Interviewer: The target is a phosphotyrosine protein phosphatase I domain-containing protein from Bacillales, with this sequence: MGLNILFVCTGNTCRSPMAEAILKAEQISGVSVRSAGISAFPGSPVSGHSAALIREAGFEEPGLSSAADRDAVEWADLILTMTDAHKRMLERSVREAAGKTFTLNAYTGIGDRDIADPFGGSRKDYSQTFEELRKAISILADSLRRNM

The starting minibinder is: MTPKERLDKLFEEQKKVENPSARSLLDLGIMIGYAAEQAKELRAAGNPKIEEFLKKFEKNVESNIRIMIKIFEEYKDMEIARELKSFLKEQL

Predicted complex (target, then binder):
């Protein structure tokens, strides 16, 4: 009776670490959360703006980056990508991702919109992305609590 | 113009793309290009302590480039597809 959720973005330093921190902070019994990146070099720290936003929210900062490889996909029961491009990439690179990979906003019913990439942007860009993630993950957390 | 300089130019240009889905796809392709530059730099540095990680990273980047080229060709965005193809020529 456990559910393993994997958030996926490109480098696993900006968006998916924020998503991981937000869902972990919901402290939902039986839910394990990780994040990974399509083109992550393992061992990179969370970006400065993302780390600052996570810390200021009082959330636990995730560990170092990891690759969205076969092992990560096999661990996951549910894979939530930041964009449709990520979903398409992952499903083409790891066959086992098919059938359990969705964009975060589609999965939560917000819509077809992708989560904005703040890379190279200002603190304001990161803050906007963080709030988009909080909105979607709040809906996800409510759904998980109802069904766990 | 170096490959990194061309990626930097594309990165600034994609910010002007109004369609959010198109911008996200361009962003992904450009970021994979940056990963390819990172792989080249790490290989040139010749650090033996990261060899096994670097081999896995290089294979992942090459696979991602091949997939992204097909995606961009399907969307008829040939500029980024050409940039990504240039990385394969240097690795092959």
């Amino acid at each position: 009776m456990g559910l393993n959720i994997l958030f996926v973005c490109t480098g696993n330093t900006c968006r998916s670490p924020m998503a991981e921190a937000i869902l972990k902070a919901e402290q939902i019994s039986g839910v394990s959360v990780r994040s990974a990146g399509i083109s992550a070099f393992p061992g990179s720290p969370v970006s400065g703006h993302s780390a600052a936003l996570i810390r200021e929210a009082g959330f636990e900062e995730p560990g170092l980056s990891s690759a969205a490889d076969r092992d990560a996909v096999e661990w996951a029961d549910l894979i939530l990508t930041m964009t449709d491009a990520h979903k398409r990439m992952l499903e083409r690179s790891v066959r086992e991702a098919a059938g359990k990979t969705f964009t975060l906003n589609a999965y939560t019913g917000i819509g077809d919109r992708d989560i904005a990439d703040p890379f190279g942007g200002s603190r304001k860009d990161y803050s906007q992305t963080f709030e988009e993630l909080r909105k979607a993950i709040s809906i996800l957390a409510d759904s998980l609590r109802r069904n766990m | 113009m170096t490959p990194k300089e061309r990626l930097d130019k594309l990165f600034e240009e994609q910010k002007k793309v109004e369609n959010p889905s198109a911008r996200s796809l361009l962003d992904l392709g450009i970021m994979i290009g940056y990963a390819a530059e990172q792989a080249k730099e790490l290989r040139a540095a010749g650090n033996p302590k990261i060899e096994e990680f670097l081999k896995k990273f290089e294979k992942n980047v090459e696979s991602n480039i091949r997939i992204m080229i097909k995606i961009f060709e399907e969307y008829k965005d040939m500029e980024i597809a050409r940039e990504l193809k240039s990385f394969l020529k240097e690795q092959l």

Designer: All structures here are models, and every effect on binding is computed from them, with no experimental test.

Interviewer: What does N64->L, in the binder's helix 3, do?

Designer: Predicted affinity falls sharply. N64 hydrogen-bonds to the target's I38 backbone and S39, and rests against target M89. A leucine side chain cannot make those bonds, which may be why this variant has no reliable modeled pose. The starting design remains the incumbent.

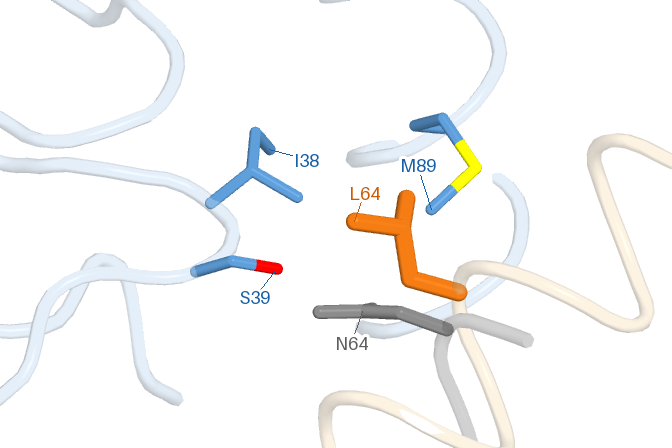
N64->L overlaid on the earlier pose, with the old side chain gray, the new one orange, and target I38, S39 and M89 blue. These views use one predicted model apiece and draw its polar contacts as dashes; only those that persist from model to model count as bonds in the text.

Interviewer: And I71->M, farther along that helix?

Designer: It is computed to be favorable, and is kept. Isoleucine contacts target R92, whereas methionine reaches R88 as well. The longer, flexible side chain probably lies better along the arginines' hydrocarbon stems.

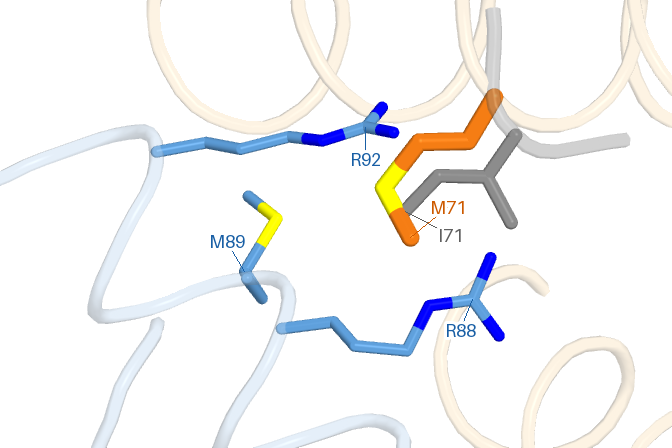
I71->M beside target R88, M89 and R92.

Interviewer: How about F57->Y with N60->A, both in helix 3?

Designer: The pair is predicted to weaken binding greatly, so it is dropped. In the incumbent, F57 sits against target A40 and F41, while N60 only grazes target I38 and S39. The variant cannot be placed with confidence, and neither the added hydroxyl nor the lost amide can be singled out.

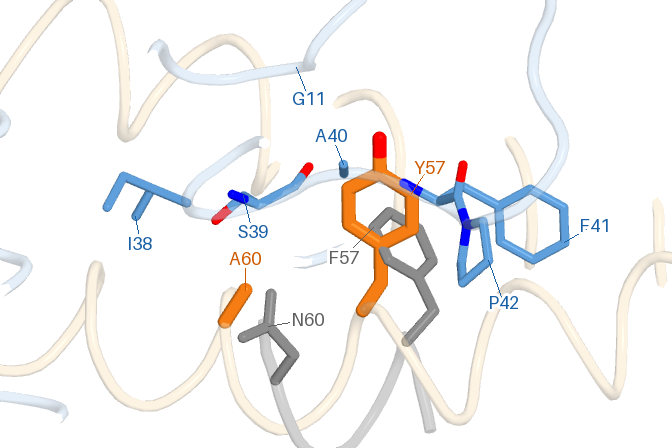
F57->Y and N60->A overlaid on the earlier pose, near target I38, S39, A40 and F41.

Interviewer: What about Q38->I in helix 2 with I67->L in helix 3?

Designer: Predicted affinity falls steeply, and the incumbent stays. Binder Q38 just brushes target F41, but I67 nestles among target M89, R92 and S93. Leucine's different branching might fit there poorly, though with two mutations and no dependable pose, that is a guess.

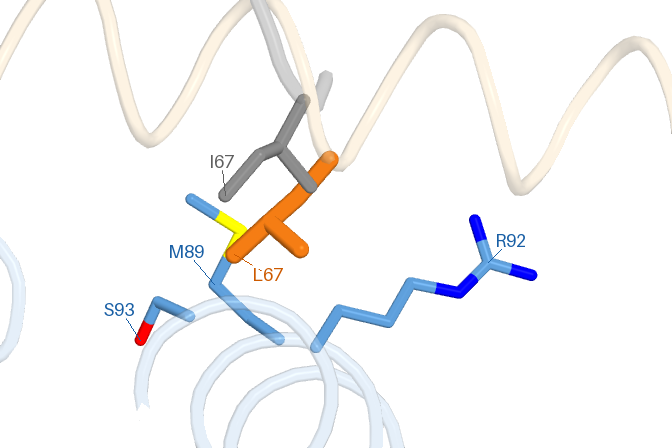
I67->L overlaid on the earlier pose, with target M89, R92 and S93.

Interviewer: What comes of D27->N in helix 2 with F53->P in helix 3?

Designer: Predicted affinity rises, and both mutations carry forward. Binder D27 holds a negative charge near target D117, whereas neutral asparagine hydrogen-bonds to it. Proline keeps the phenylalanine's contact with target F41. Relief of repulsion is plausible, but this trial does not separate the two mutations.

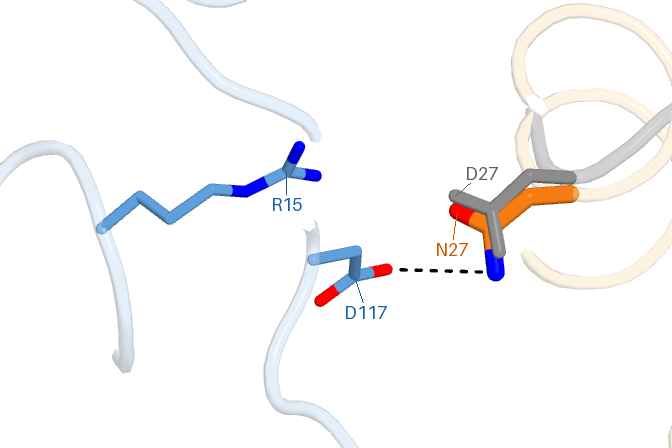
D27->N beside target R15 and D117.

Interviewer: And S63->L with K70->E, in helix 3?

Designer: Together they are predicted to strengthen binding greatly, giving a new incumbent. Serine has no consistent partner, while leucine reaches target S93, perhaps extending the buried surface. Position 70 makes no lasting contact with either side chain. Elsewhere, binder E74 gains a salt bridge to target R88 as binder Y75 loses its hydrogen bond to that arginine. The credit belongs to the pair.

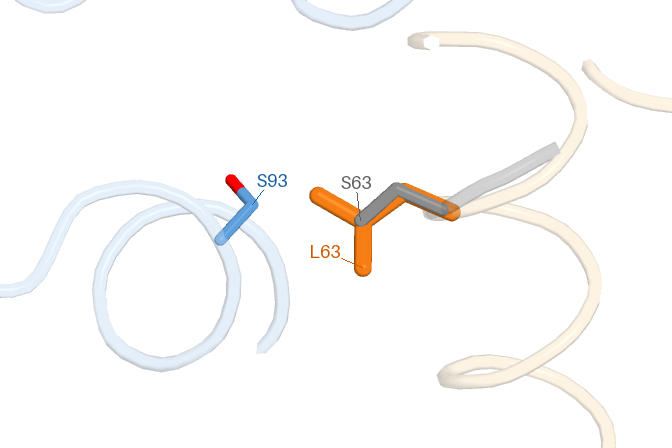
S63->L beside target S93.

Interviewer: What happens with L28->E in helix 2 and M68->Q in helix 3?

Designer: That is computed to be strongly unfavorable, and neither is kept. L28 lies against target T10, A85 and M89. Glutamate hydrogen-bonds to target T10 and H86 but leaves M89, which Q68 still touches and binder I32 now meets. The new bonds probably do not repay the cost of burying polar groups where hydrophobic ones sit.

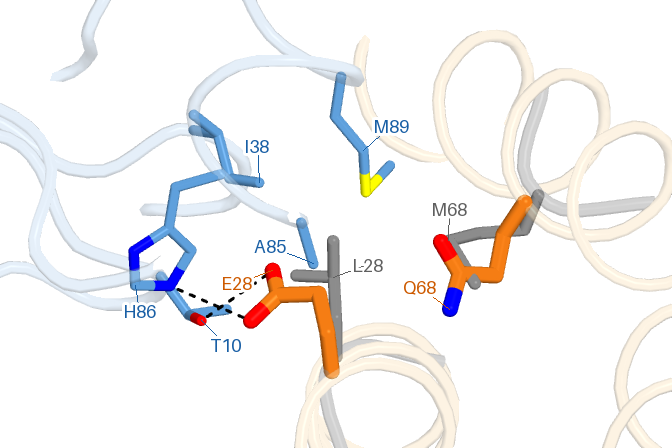
L28->E and M68->Q among target T10, A85, H86 and M89.

Interviewer: How does A35->Y in helix 2 fare with N64->L?

Designer: Predicted affinity falls a long way, leaving the incumbent in place. Alanine hardly reaches target S39, while tyrosine presses against T10, G11 and S39. Binder L64 retains target M89 but lacks asparagine's hydrogen bonds. The binder shifts, possibly to accommodate the ring. Its E70 gains a salt bridge to target R92, but its N27 loses the bond to D117, and its I50 and I67 part from target F41 and S93, respectively.

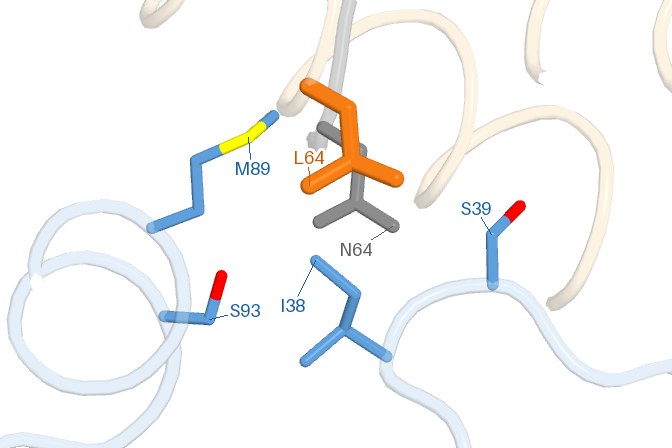
N64->L with target I38, S39, M89 and S93.

Interviewer: What about F11->K in helix 1, plus F57->D and E74->A in helix 3?

Designer: They are predicted to weaken binding severely, and are discarded. In the incumbent, F11 meets target F119, F57 covers target A40 and F41, and E74 pairs with target R88. Two aromatic rings become charged groups and the salt bridge loses its acid, so any of these could contribute. No trustworthy pose emerges.

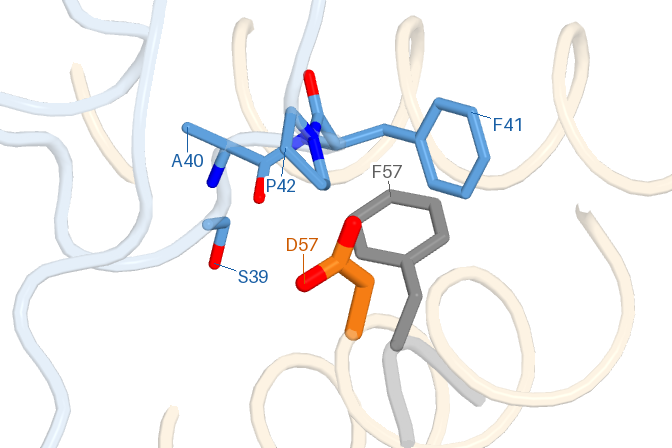
F57->D overlaid on the earlier pose, near target S39, A40, F41 and P42.

Interviewer: And N60->H, M71->E and E74->D, all in helix 3?

Designer: The set is computed to be unfavorable, so the incumbent holds. Histidine loses the hydrogen bond that N60 now makes to the target's I38 backbone. E71 trades methionine's packing against target R88, M89 and R92 for a salt bridge to R92. D74, perhaps too short, loses target R88. Binder N27 also loses its bond to target D117. New packing by binder F11, I32 and F72 apparently does not compensate.

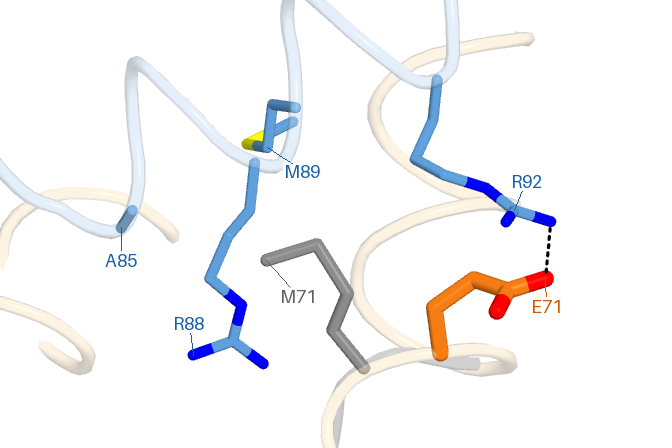
M71->E among target A85, R88, M89 and R92.

Interviewer: What does the reversal N27->D do alone?

Designer: Predicted affinity is about unchanged, and N27 stays. Aspartate gives up the hydrogen bond and packing with target D117, while binder E74 switches its salt bridge from target R88 to R92. So the D117 bond seems to matter little here, which cautions against crediting it for the earlier gain.

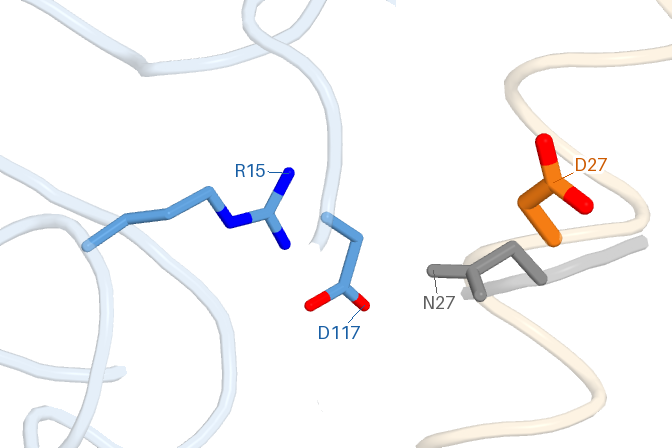
N27->D beside target R15 and D117.

Interviewer: How about K56->R, in helix 3?

Designer: It is computed to be roughly neutral, so lysine remains. K56 forms a salt bridge with target D69, whereas arginine finds no stable partner. That bridge probably contributes little, as is common for charge pairs exposed to water.

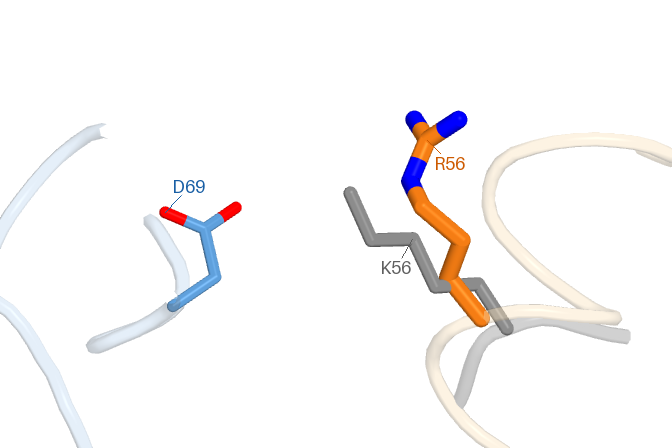
K56->R beside target D69.

Interviewer: And L54->S with E74->Y, in the same helix?

Designer: Predicted affinity falls heavily, and neither is adopted. L54 only skims target F41, while E74 pairs with target R88. Tyrosine cannot supply that charge, and serine might undermine the binder's own packing, but the pose is too uncertain to settle the cause.

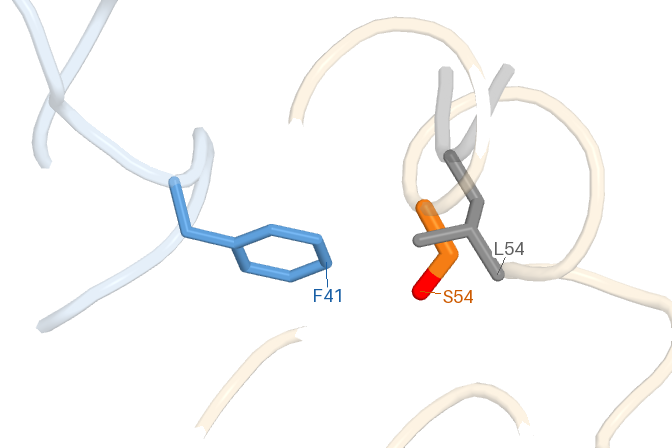
L54->S beside target F41.

Interviewer: What does N64->L do alone on this incumbent?

Designer: Again it is predicted to weaken binding greatly, and is set aside. N64 still bonds to the target's I38 backbone and S39 and touches M89. With leucine, no convincing pose appears, suggesting that the mutations kept so far do not cover for those bonds.

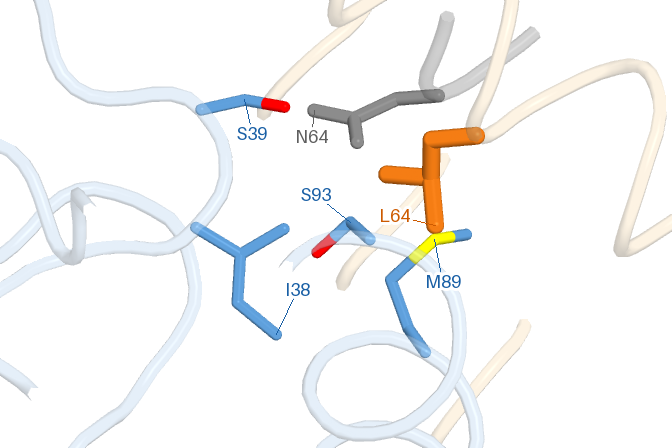
N64->L overlaid on the earlier pose, with target I38, S39, M89 and S93.

Interviewer: What about S24->N in helix 2, together with F57->Y and N64->L?

Designer: Predicted affinity rises, and all three enter the incumbent. N24 hydrogen-bonds to target D114 as serine does, and Y57 keeps the ring against target A40 and F41. L64 now packs against target I38, S39 and M89, while binder N27 loses its bond to target D117. The companion mutations may seat the binder so that packing can replace asparagine's hydrogen bonds, but their unchanged contacts do not show how, or which is responsible.

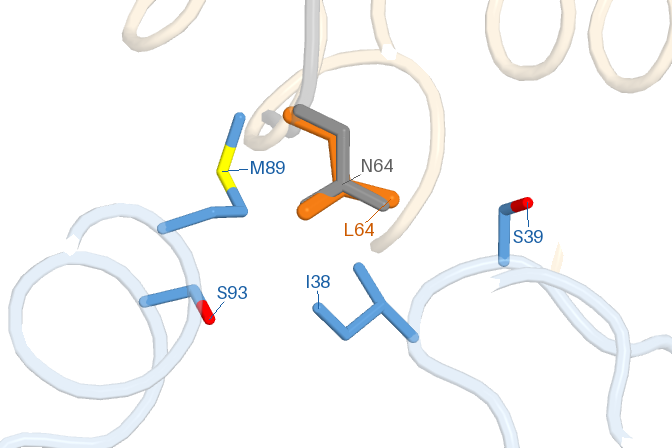
N64->L among target I38, S39, M89 and S93.

Interviewer: And Y57->M?

Designer: That is computed to be highly unfavorable, so tyrosine stays. Its ring lies against target A40 and F41, whereas the methionine variant has no well-defined pose. Since methionine is hydrophobic too, this patch probably needs a flat, rigid aromatic face.

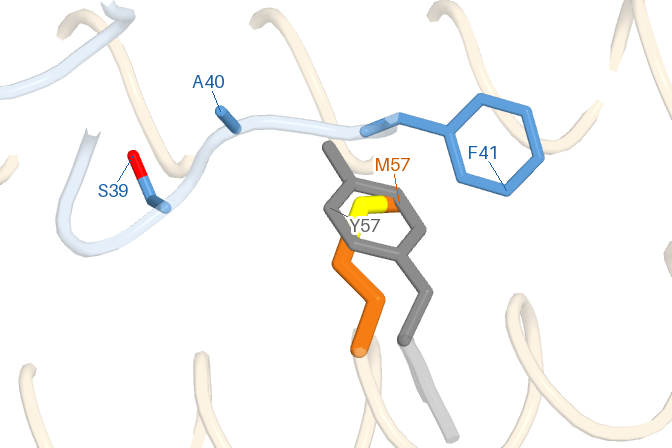
Y57->M overlaid on the earlier pose, near target S39, A40 and F41.

Interviewer: Which design comes out best overall?

Designer: The one carrying S24->N, D27->N, F53->P, F57->Y, S63->L, N64->L, K70->E and I71->M. Its predicted affinity is far above the start's, and its interface is modeled with confidence.

Its sequence is: MTPKERLDKLFEEQKKVENPSARNLLNLGIMIGYAAEQAKELRAAGNPKIEEPLKKYEKNVELLIRIMIEMFEEYKDMEIARELKSFLKEQL

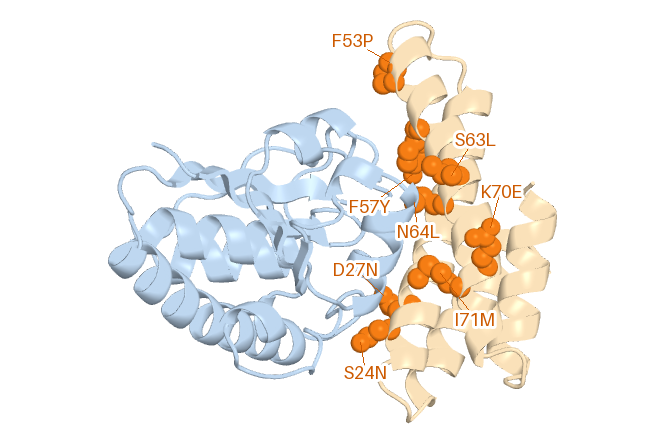
The whole final complex, with the target pale blue, the binder pale orange, and side chains that differ from the start as orange spheres.

Interviewer: So what does this target want from a binder?

Designer: The predictions favor broad hydrophobic packing with a few polar links. Against the target's loops, they favor an aromatic ring at binder position 57 over target A40 and F41. Binder L42 and P53 also meet F41, and binder F11 and M31 cover target F119. Around the target's helical M89, they favor nonpolar side chains at binder positions 28, 63, 67, 68 and 71, with methionine preferred over isoleucine at 71.

The best model also links binder N24 to target D114, N60 to the target's I38 backbone, and E74 to target R88, though no trial isolates these positions. Binder position 64 favors hydrogen-bonding asparagine, with leucine favored only in the company of N24 and Y57. The single swaps at 27 and 56 make little predicted difference.

The predictions argue against removing the ring at 57 or introducing L64 alone. Less directly, they argue against putting charged or polar groups at 11, 28, 68 and 71, even where a new hydrogen bond or salt bridge appears.